# Side-chain changes in a minibinder against a ComF family protein

The site on this ComF family protein from a Marinimicrobia bacterium places acidic side chains beside a stretch of aliphatic and aromatic ones. A binder must therefore cover nonpolar surface without stripping water from carboxylates that it cannot pair.

Target sequence: MIDLLYPPICICCENRMAEEEVICESCLSELEPTNMGNWMTNVTNHEYLDCTYSGWYFDEIFQQMIHEMKYLESRMVAQIFGHNLGILLREELSGLGIDAVIPVPLHSARLRERGFNQSALLGRAISEELAIVCSENILFRKRNTVSQTKLGAEERKQNMSSAFFAKDIGGFNRFLLIDDILTTGSTLSACAEALKSKGADFVGAVTAGTPLPSIASIKEIQNAEA

Starting 92-residue minibinder: RRELLERLRRIYDEMSEKYSHNEVLVEILRVMYHQFRRLLRRSFRRYGRIDRRDFREFLRRLRRELGGDDDPELDEMADEFIRAIRELVREQ

Backbone model:
């Protein structure tokens, strides 16, 4: 094996590392934890979701780490994120009675291009940290065959209700979805709908990151409560 | 750089406690803190220092986002934060 292919340097700051990690502790400590409880600040589509948590705010160093995970196939970055996410959120998640962690399925075109599902790597890592089973064979993304036909506009409208389907959930009732980024919550809500259509009692979600909310959106929440 | 971010964190922590009675104000403060922290990190990465033009533009945008709601306590908190970060930038 050639050491030049795997140098002992941090992928973020390029400082030399004595250990076998890919991200140094200094760079990990620069991530901005959200420290949000069950708060859906950036979730505009939260129907069917019972809770949502995000580990860190989406900033420059977070983007750099996510880029390494997505494009350089750094499974170790996914393991670091999933491990630290489990530690960060252990208190929030420990009382929820979660039966299984469910990684959000990657779109088939992205999976073909990338060769792996980063949410599955995150899911395996966080599930190991939390001692909860990770199930990769319950939730699936539907093929986008409806967009290829013009035979029925009504059929296309009906099939756009959910991009996901779930198989038989067996004896599991309470699920935790895992994904890399939370934006609007549309994907997570669609996943939760599929699971609840099969009888799930509880579907929460965890993501590694989320965008910082706007001041306007915070004011809208205040006005809605009045 | 590290010293500056630590001082900003201290400003944020102190103001968060001061306004802890009002969750909406604390959340807005959190957003302002993170927005400015991002500016600092970007400015140092790009220029090796705080860029005063970017700081003035940041303040303009921040005041625009804060406008249109005449909550006196929000105005007081926002003015306090803006004064604190202006002092922080001046000392550079």
């Amino acid at each position: 094996m050639i050491d030049l292919l795997y140098p002992p340097i941090c992928i973020c700051c390029e400082n030399r590392m004595a250990e076998e990690e890919v991200i140094c502790e200094s760079c990990l400590s620069e991530l901005e934890p959200t420290n949000m409880g069950n708060w859906m600040t950036n979730v505009t589509n939260h129907e069917y979701l019972d809770c949502t948590y995000s580990g860190w705010y989406f900033d420059e160093i977070f983007q750099q780490m996510i880029h390494e995970m997505k494009y350089l196939e750094s499974r170790m970055v996914a393991q670091i994120f999933g491990h630290n996410l489990g530690i960060l959120l252990r208190e929030e998640l420990s009382g929820l009675g979660i039966d299984a962690v469910i990684p959000v399925p990657l779109h088939s075109a992205r999976l073909r291009e990338r060769g792996f599902n980063q949410s599955a790597l995150l899911g395996r890592a966080i599930s190991e940290e939390l001692a909860i089973v990770c199930s990769e064979n319950i939730l699936f993304r539907k093929r986008n065959t409806v967009s290829q036909t013009k035979l029925g506009a009504e059929e296309r409208k009906q099939n756009m209700s959910s991009a996901f389907f779930a198989k038989d959930i067996g004896g599991f009732n309470r699920f935790l979805l895992i994904d890399d980024i939370l934006t609007t919550g549309s994907t997570l809500s669609a996943c939760a709908e599929a699971l609840k259509s099969k009888g799930a009692d509880f579907v929460g979600a965890v993501t590694a990151g989320t965008p910082l909310p706007s001041i306007a959106s915070i004011k809208e929440i205040q006005n809605a409560e009045a | 750089r590290r010293e500056l971010l630590e001082r900003l964190r201290r400003i944020y922590d102190e103001m968060s406690e001061k306004y802890s009675h009002n969750e909406v104000l604390v959340e807005i403060l959190r957003v302002m803190y993170h927005q400015f922290r991002r500016l600092l990190r970007r400015s140092f990465r790009r220029y090796g220092r705080i860029d005063r033009r970017d700081f003035r533009e940041f303040l303009r945008r921040l005041r625009r986002e804060l406008g249109g709601d005449d909550d006196p306590e929000l105005d007081e908190m926002a003015d306090e934060f803006i004064r604190a970060i202006r002092e922080l930038v001046r000392e550079q």

Every structure and binding effect described here was predicted by computation, not measured. At the start, the binder's second helix ran from target Gln222 to target Glu30 and Glu60, with its third helix alongside target Ile215. Each round changed two binder residues in the reference, the best design up to that point.

## Round 1: Val24Glu and Arg37His

In the second helix, Val24 rested against target Gln222 and Arg37 formed a salt bridge with target Glu32. The variant ranked far worse and could not be placed reliably on the target. Either the added charge or the loss of an ion pair may have been responsible.

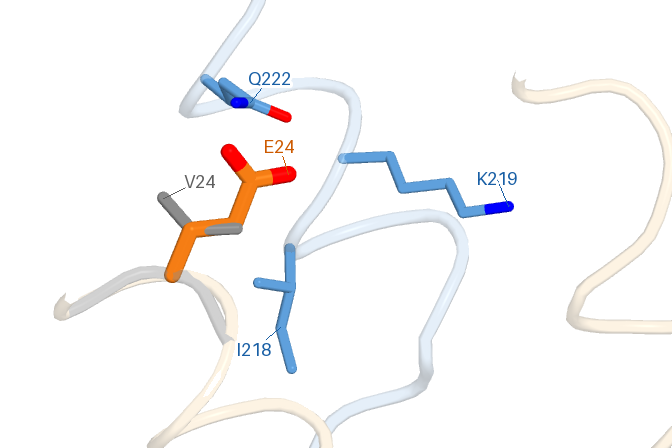
Val24Glu, laid onto the earlier pose near target Ile218, Lys219 and Gln222, with the old side chain gray, the new orange and target residues blue. Throughout, dashed lines are the polar contacts of just the one model drawn; the description keeps to bonds found in a majority of the models.

## Round 2: Arg45Lys and Gly67Trp

Arg45 paired with target Glu60, while loop residue Gly67 grazed target Lys219. This design ranked worse. The shorter lysine scarcely reached Glu60, and tryptophan added no real packing. Target Lys219 traded a hydrogen bond with the binder's Leu66 backbone for a salt bridge with binder Asp69, apparently too little compensation.

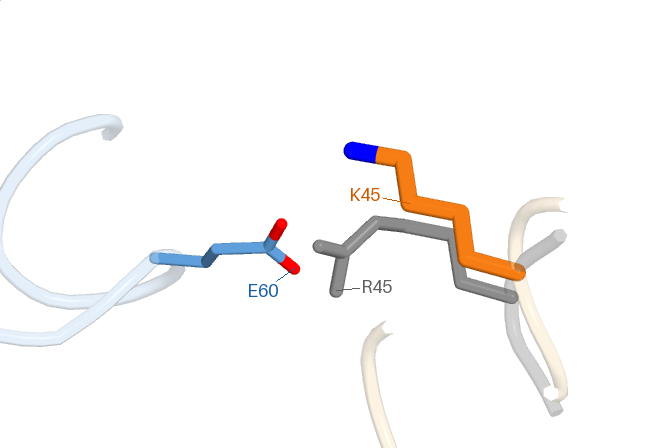
Arg45Lys beside target Glu60.

## Round 3: Val24Ile and Val31Phe

Val24 touched target Gln222, and Val31 lay on target Leu212 and Pro213. Enlarging both lowered the rank. The binder took a different pose, with Ile24 on target Asn42, Thr184 and Leu212, and Phe31 on target Phe58 and Pro211. The ring may have been too bulky for the original seat.

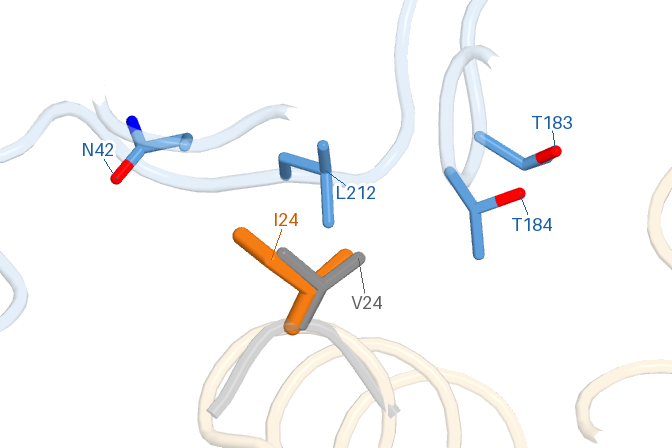
Val24Ile near target Asn42, Thr183, Thr184 and Leu212, with the old binder laid onto the new pose.

## Round 4: Ile28Glu and Arg37Tyr

Ile28 sat against target Ile215 and Ile218, and Arg37 bridged to target Glu32. The result ranked far worse, and no dependable pose emerged. A carboxylate between isoleucines would probably be costly to bury, although tyrosine also removed a positive charge.

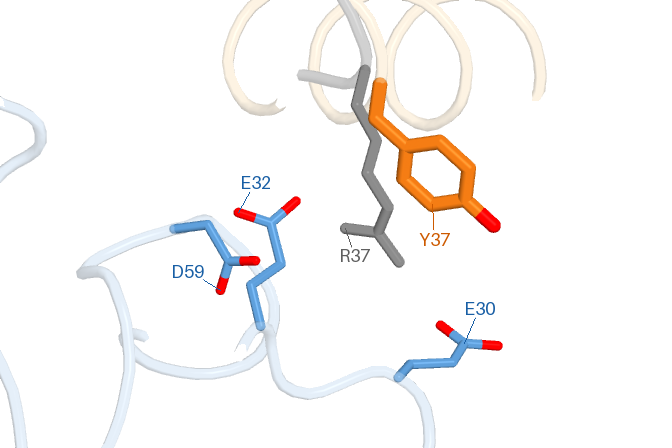
Arg37Tyr, laid onto the earlier pose near target Glu30, Glu32 and Asp59.

## Round 5: Asp69Trp and Leu74Pro

Loop residue Asp69 had no steady partner, and Leu74 only brushed target Lys219. The pair ranked worse. Trp69 leaned on that lysine, whose hydrogen bond moved from the binder's backbone at Leu66 to Glu65. Pro74 made no lasting contact and may have destabilized the fourth helix.

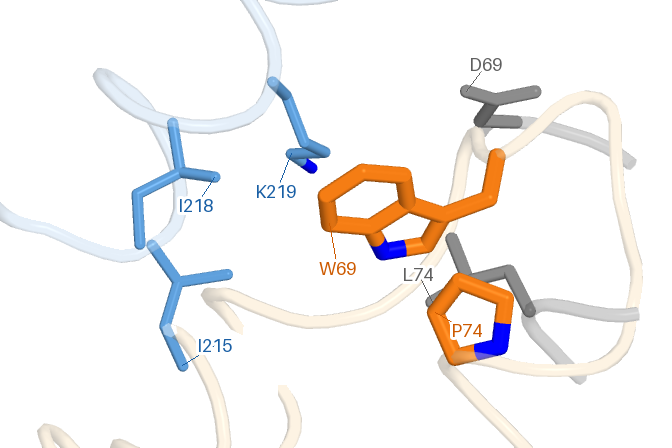
Asp69Trp and Leu74Pro with target Ile215, Ile218 and Lys219.

## Round 6: Val31Ile and Arg42His

Val31 covered target Leu212 and Pro213, whereas Arg42 had no consistent contact. The variant ranked worse, and its placement was uncertain. Together with round 3, this hinted at limited room at position 31, though neither round isolated that change.

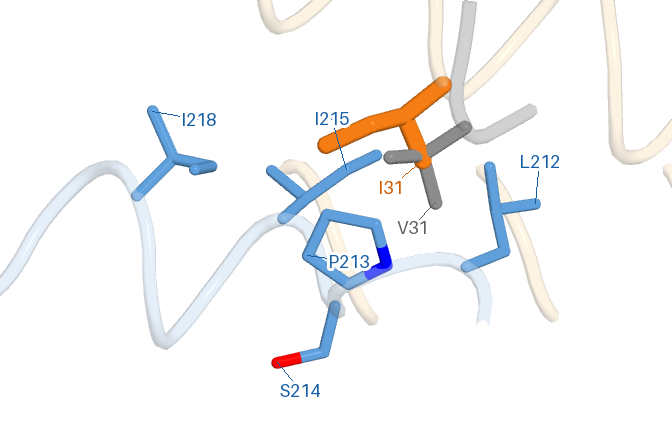
Val31Ile with target Leu212, Pro213, Ser214, Ile215 and Ile218.

## Round 7: Arg41Met and Arg45Glu

Arg41 formed salt bridges with target Glu30 and Asp59 and hydrogen-bonded to the Glu30 backbone; Arg45 paired with target Glu60. Replacing both gave a worse rank and no trustworthy pose. Removing two positive charges and adding a negative one probably suited this acidic patch poorly.

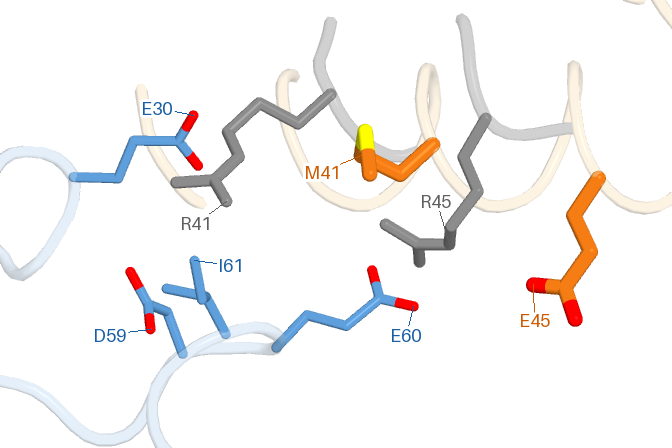
Arg41Met and Arg45Glu with target Glu30, Asp59, Glu60 and Ile61.

## Round 8: Arg41Lys and Glu65Gln

Arg41 engaged target Glu30 and Asp59, while Glu65, in the third helix, skimmed target Ile215 and Lys219. The rank was essentially unchanged, so the reference stayed. Lys41 kept the backbone hydrogen bond and paired with target Glu32, and Gln65 settled on target Ile215. One cation could apparently stand in for another.

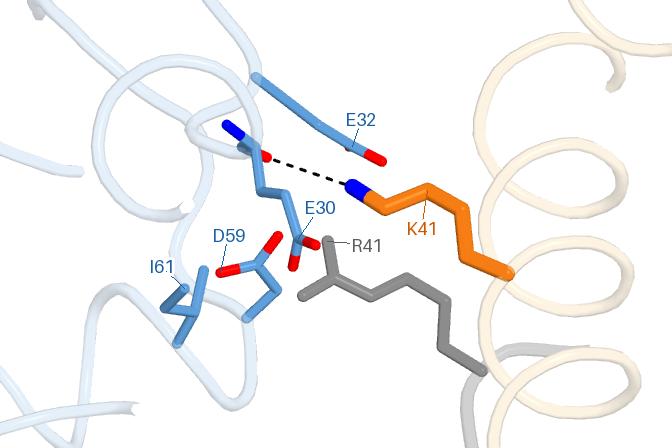
Arg41Lys with target Glu30, Glu32, Asp59 and Ile61.

## Round 9: His34Trp and Leu66Gln

His34 hydrogen-bonded to target Glu32 and nestled against target Tyr57 and Leu212. Leu66 covered target Ile215, its backbone bonding to target Lys219. This variant ranked far worse. No reliable complex was predicted; crowding by tryptophan and loss of leucine's nonpolar surface were both plausible causes.

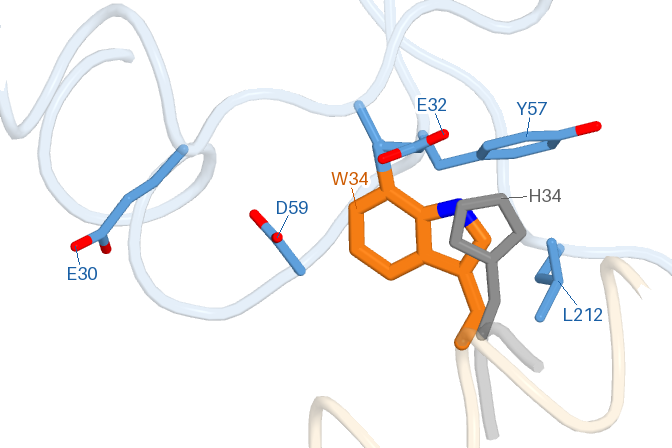
His34Trp with target Glu30, Glu32, Tyr57, Asp59 and Leu212.

## Round 10: His34Asn and Arg45Thr

His34 lay among target Glu32, Tyr57 and Leu212, and Arg45 reached target Glu60. Shortening both made the design rank far worse and left its pose unresolved. Asparagine may have lacked the ring's packing surface, and threonine cannot form a salt bridge.

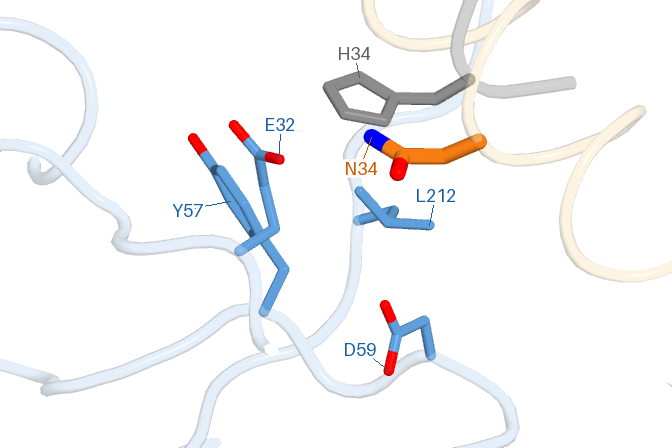
His34Asn with target Glu32, Tyr57, Asp59 and Leu212.

## Round 11: Glu65Ala and Leu74Met

Glu65 made glancing contact with target Ile215 and Lys219, as Leu74 did with the latter. The design ranked far worse, with no convincing placement. Such faint contacts did not explain so large a drop.

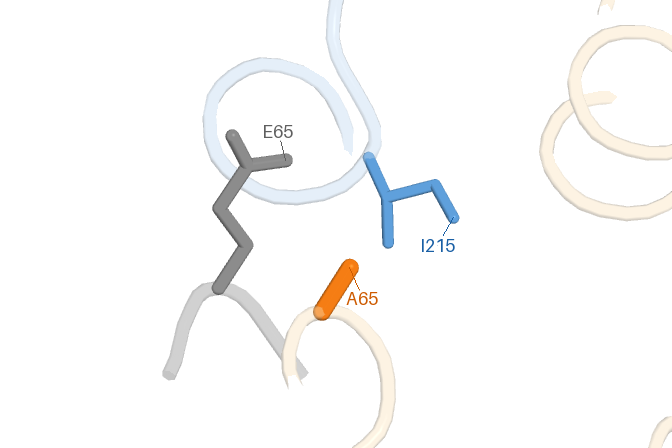
Glu65Ala beside target Ile215.

## Round 12: Arg38Ile and Leu39Phe

Arg38 hydrogen-bonded to the backbone of target Phe58 and touched target Leu212; Leu39 had no regular partner. The variant ranked better and became the reference. Ile38 lay against target Glu32, while Phe39 remained unengaged. Binder His34 gained a hydrogen bond to the backbone of target Thr34, and binder Arg41 lost its salt bridge with target Glu30. The helix may have reseated more favorably.

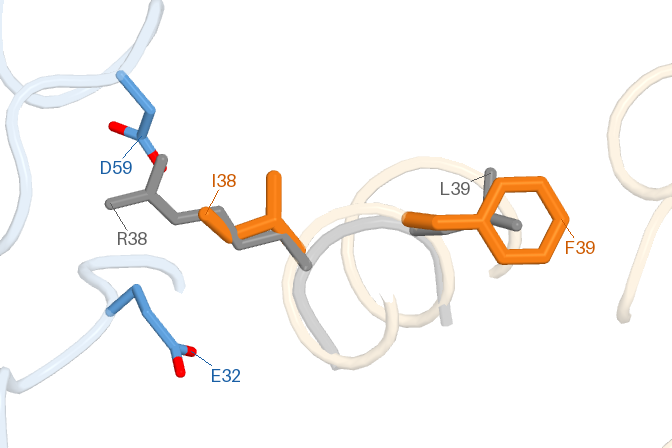
Arg38Ile and Leu39Phe with target Glu32 and Asp59, the old binder laid onto the new pose.

## Round 13: Val24Ile and Arg41Lys

Val24 still met target Gln222. Arg41 now touched target Glu30, paired with target Glu32 and bonded to the backbone of target Ser29. The changes ranked better, and both were carried forward. Ile24 stayed on Gln222, while Lys41 kept both glutamate contacts and shifted its hydrogen bond to the backbone of target Leu31. Neither change had brought a gain in rounds 3 and 8, suggesting that the accompanying residues mattered.

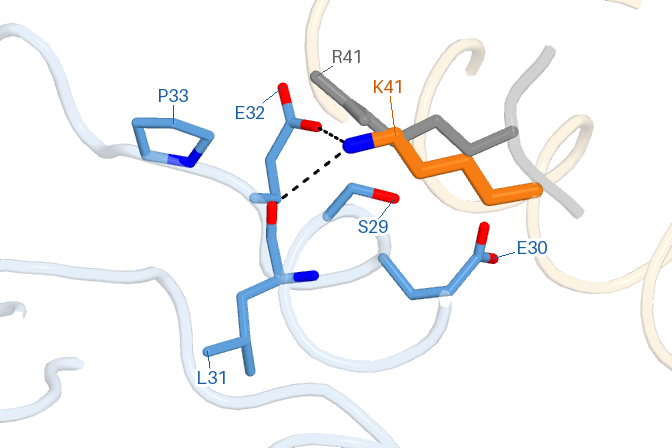
Arg41Lys with target Ser29, Glu30, Leu31, Glu32 and Pro33.

## Round 14: Ile28Met and Lys41His

Ile28 contacted target Ile215 and Ile218, and Lys41 held target Glu30, Leu31 and Glu32. A worse rank followed. Met28 moved to target Ile218 and Lys219, and His41 to target Glu60, Ile61 and Gln64. Target Glu32 gained a salt bridge with binder Arg9 but lost its hydrogen bond with binder His34, suggesting a less favorable seating.

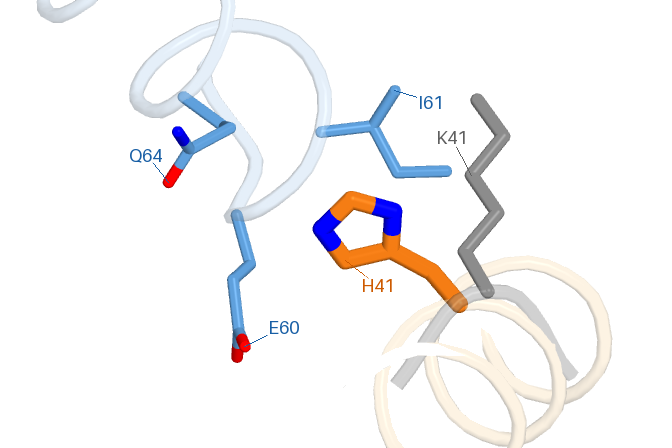
Lys41His near target Glu60, Ile61 and Gln64, with the old binder laid onto the new pose.

## Round 15: Glu65Lys and Leu66Gln

In the reference, Glu65 and Leu66 both pressed against target Ile215. Their replacement ranked worse. Lys65 hardly reached it, Gln66 had no stable contact, and binder His34 came away from target Leu212. Uncovering nonpolar surface was the likely cost.

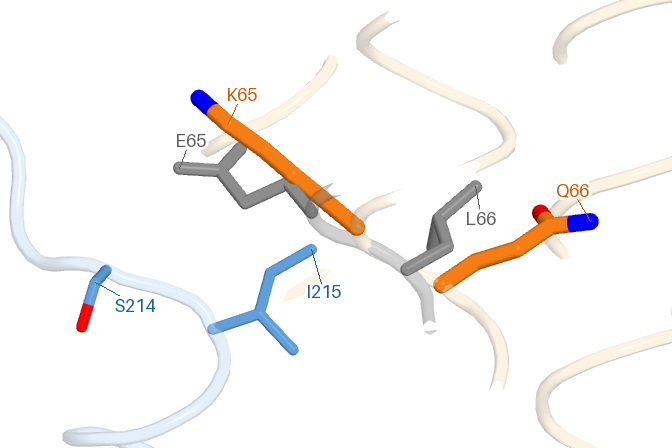
Glu65Lys and Leu66Gln with target Ser214 and Ile215.

## Round 16: Arg30Glu and Leu66Arg

Binder Arg30 lay on target Met36 and hydrogen-bonded to target Tyr57, while Leu66 covered target Ile215. The variant ranked far worse. The new glutamate touched target Asn35 instead, and Arg66 offered only a backbone hydrogen bond to target Lys219. Polar contacts gained elsewhere seemingly could not offset the lost packing.

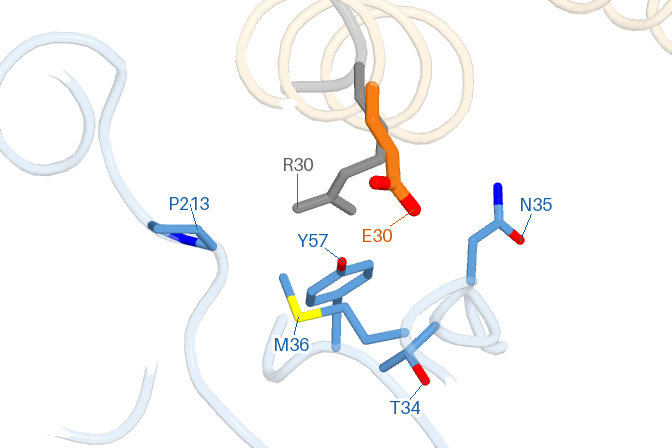
Arg30Glu with target Thr34, Asn35, Met36, Tyr57 and Pro213.

## Round 17: Arg30Tyr and Leu74Phe

Arg30 engaged target Met36 and Tyr57, and Leu74 lightly touched target Lys219. The aromatic pair ranked worse. Tyr30 retained both partners and added a hydrogen bond to the backbone of target Thr34, while Phe74 rested on Lys219. These richer contacts did not account for the decline.

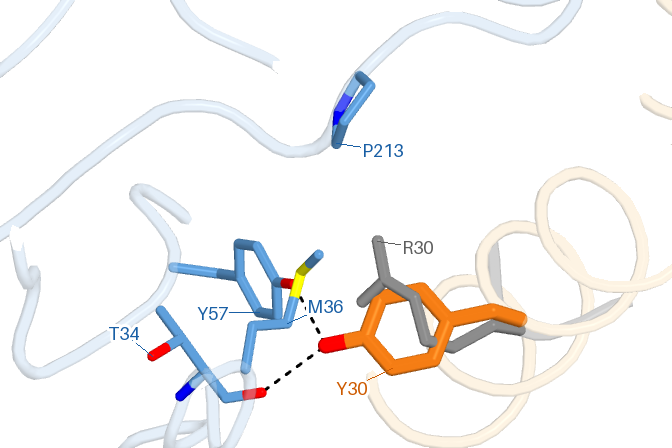
Arg30Tyr with target Thr34, Met36, Tyr57 and Pro213.

## Round 18: Glu27Met and Arg30His

Glu27 lay against target Ile218, and Arg30 contacted target Met36 and Tyr57. This design ranked better and replaced the reference. Both new residues kept those partners and also reached target Trp39, with His30 both packing against Tyr57 and hydrogen-bonding to it. Binder Arg42 gained a salt bridge with target Glu60. Largely uncharged side chains probably suited this nonpolar patch, though their contributions could not be separated.

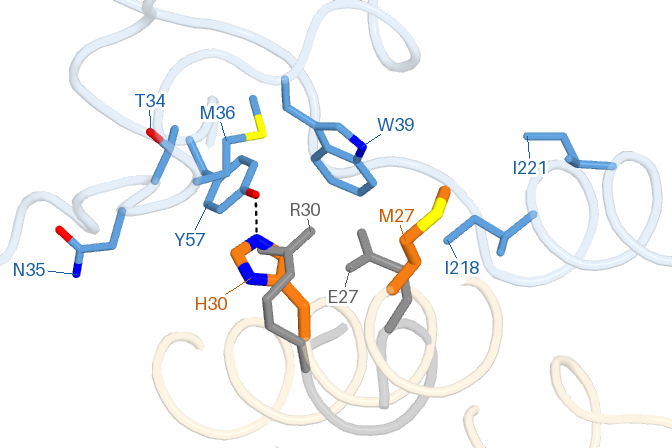
Arg30His and Glu27Met with target Thr34, Asn35, Met36, Trp39, Tyr57, Ile218 and Ile221.

## The combined changes

The best design carried Val24Ile, Glu27Met, Arg30His, Arg38Ile, Leu39Phe and Arg41Lys. It ranked far better than the start, and its interface was predicted with confidence.

Final sequence: RRELLERLRRIYDEMSEKYSHNEILVMILHVMYHQFRIFLKRSFRRYGRIDRRDFREFLRRLRRELGGDDDPELDEMADEFIRAIRELVREQ

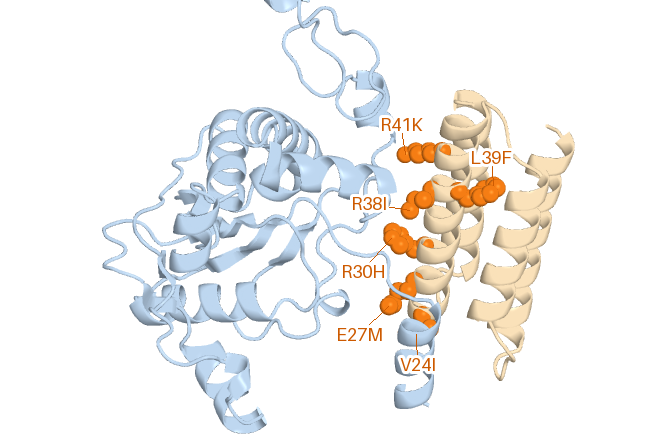
The final complex, with the target pale blue, the binder pale orange and side chains that differ from the start as orange spheres.

The predictions favored a second helix matched to both halves of the site. At its nonpolar end, binder Ile24, Met27, Ile28 and Val31 covered target Trp39 and the surface from Leu212 to Gln222. In the middle, histidines at binder positions 30 and 34 combined packing with hydrogen bonds around target Tyr57 and Glu32, and Ile38 added packing. At the acidic patch, the favored design offered cations at positions 37, 41, 42, 45 and 46 to target Glu30, Glu32 and Glu60. From the third helix, binder Glu65 and Leu66 covered target Ile215.

The predictions disfavored designs with glutamate at binder positions 24, 28, 30 or 45, larger residues at 31, replacements of His34, loss of the cation at 37 or 41, polar residues at 66, or substitutions of Leu74. Because changes always came in pairs, each of these preferences remained an inference, and additional contacts alone did not ensure a better rank.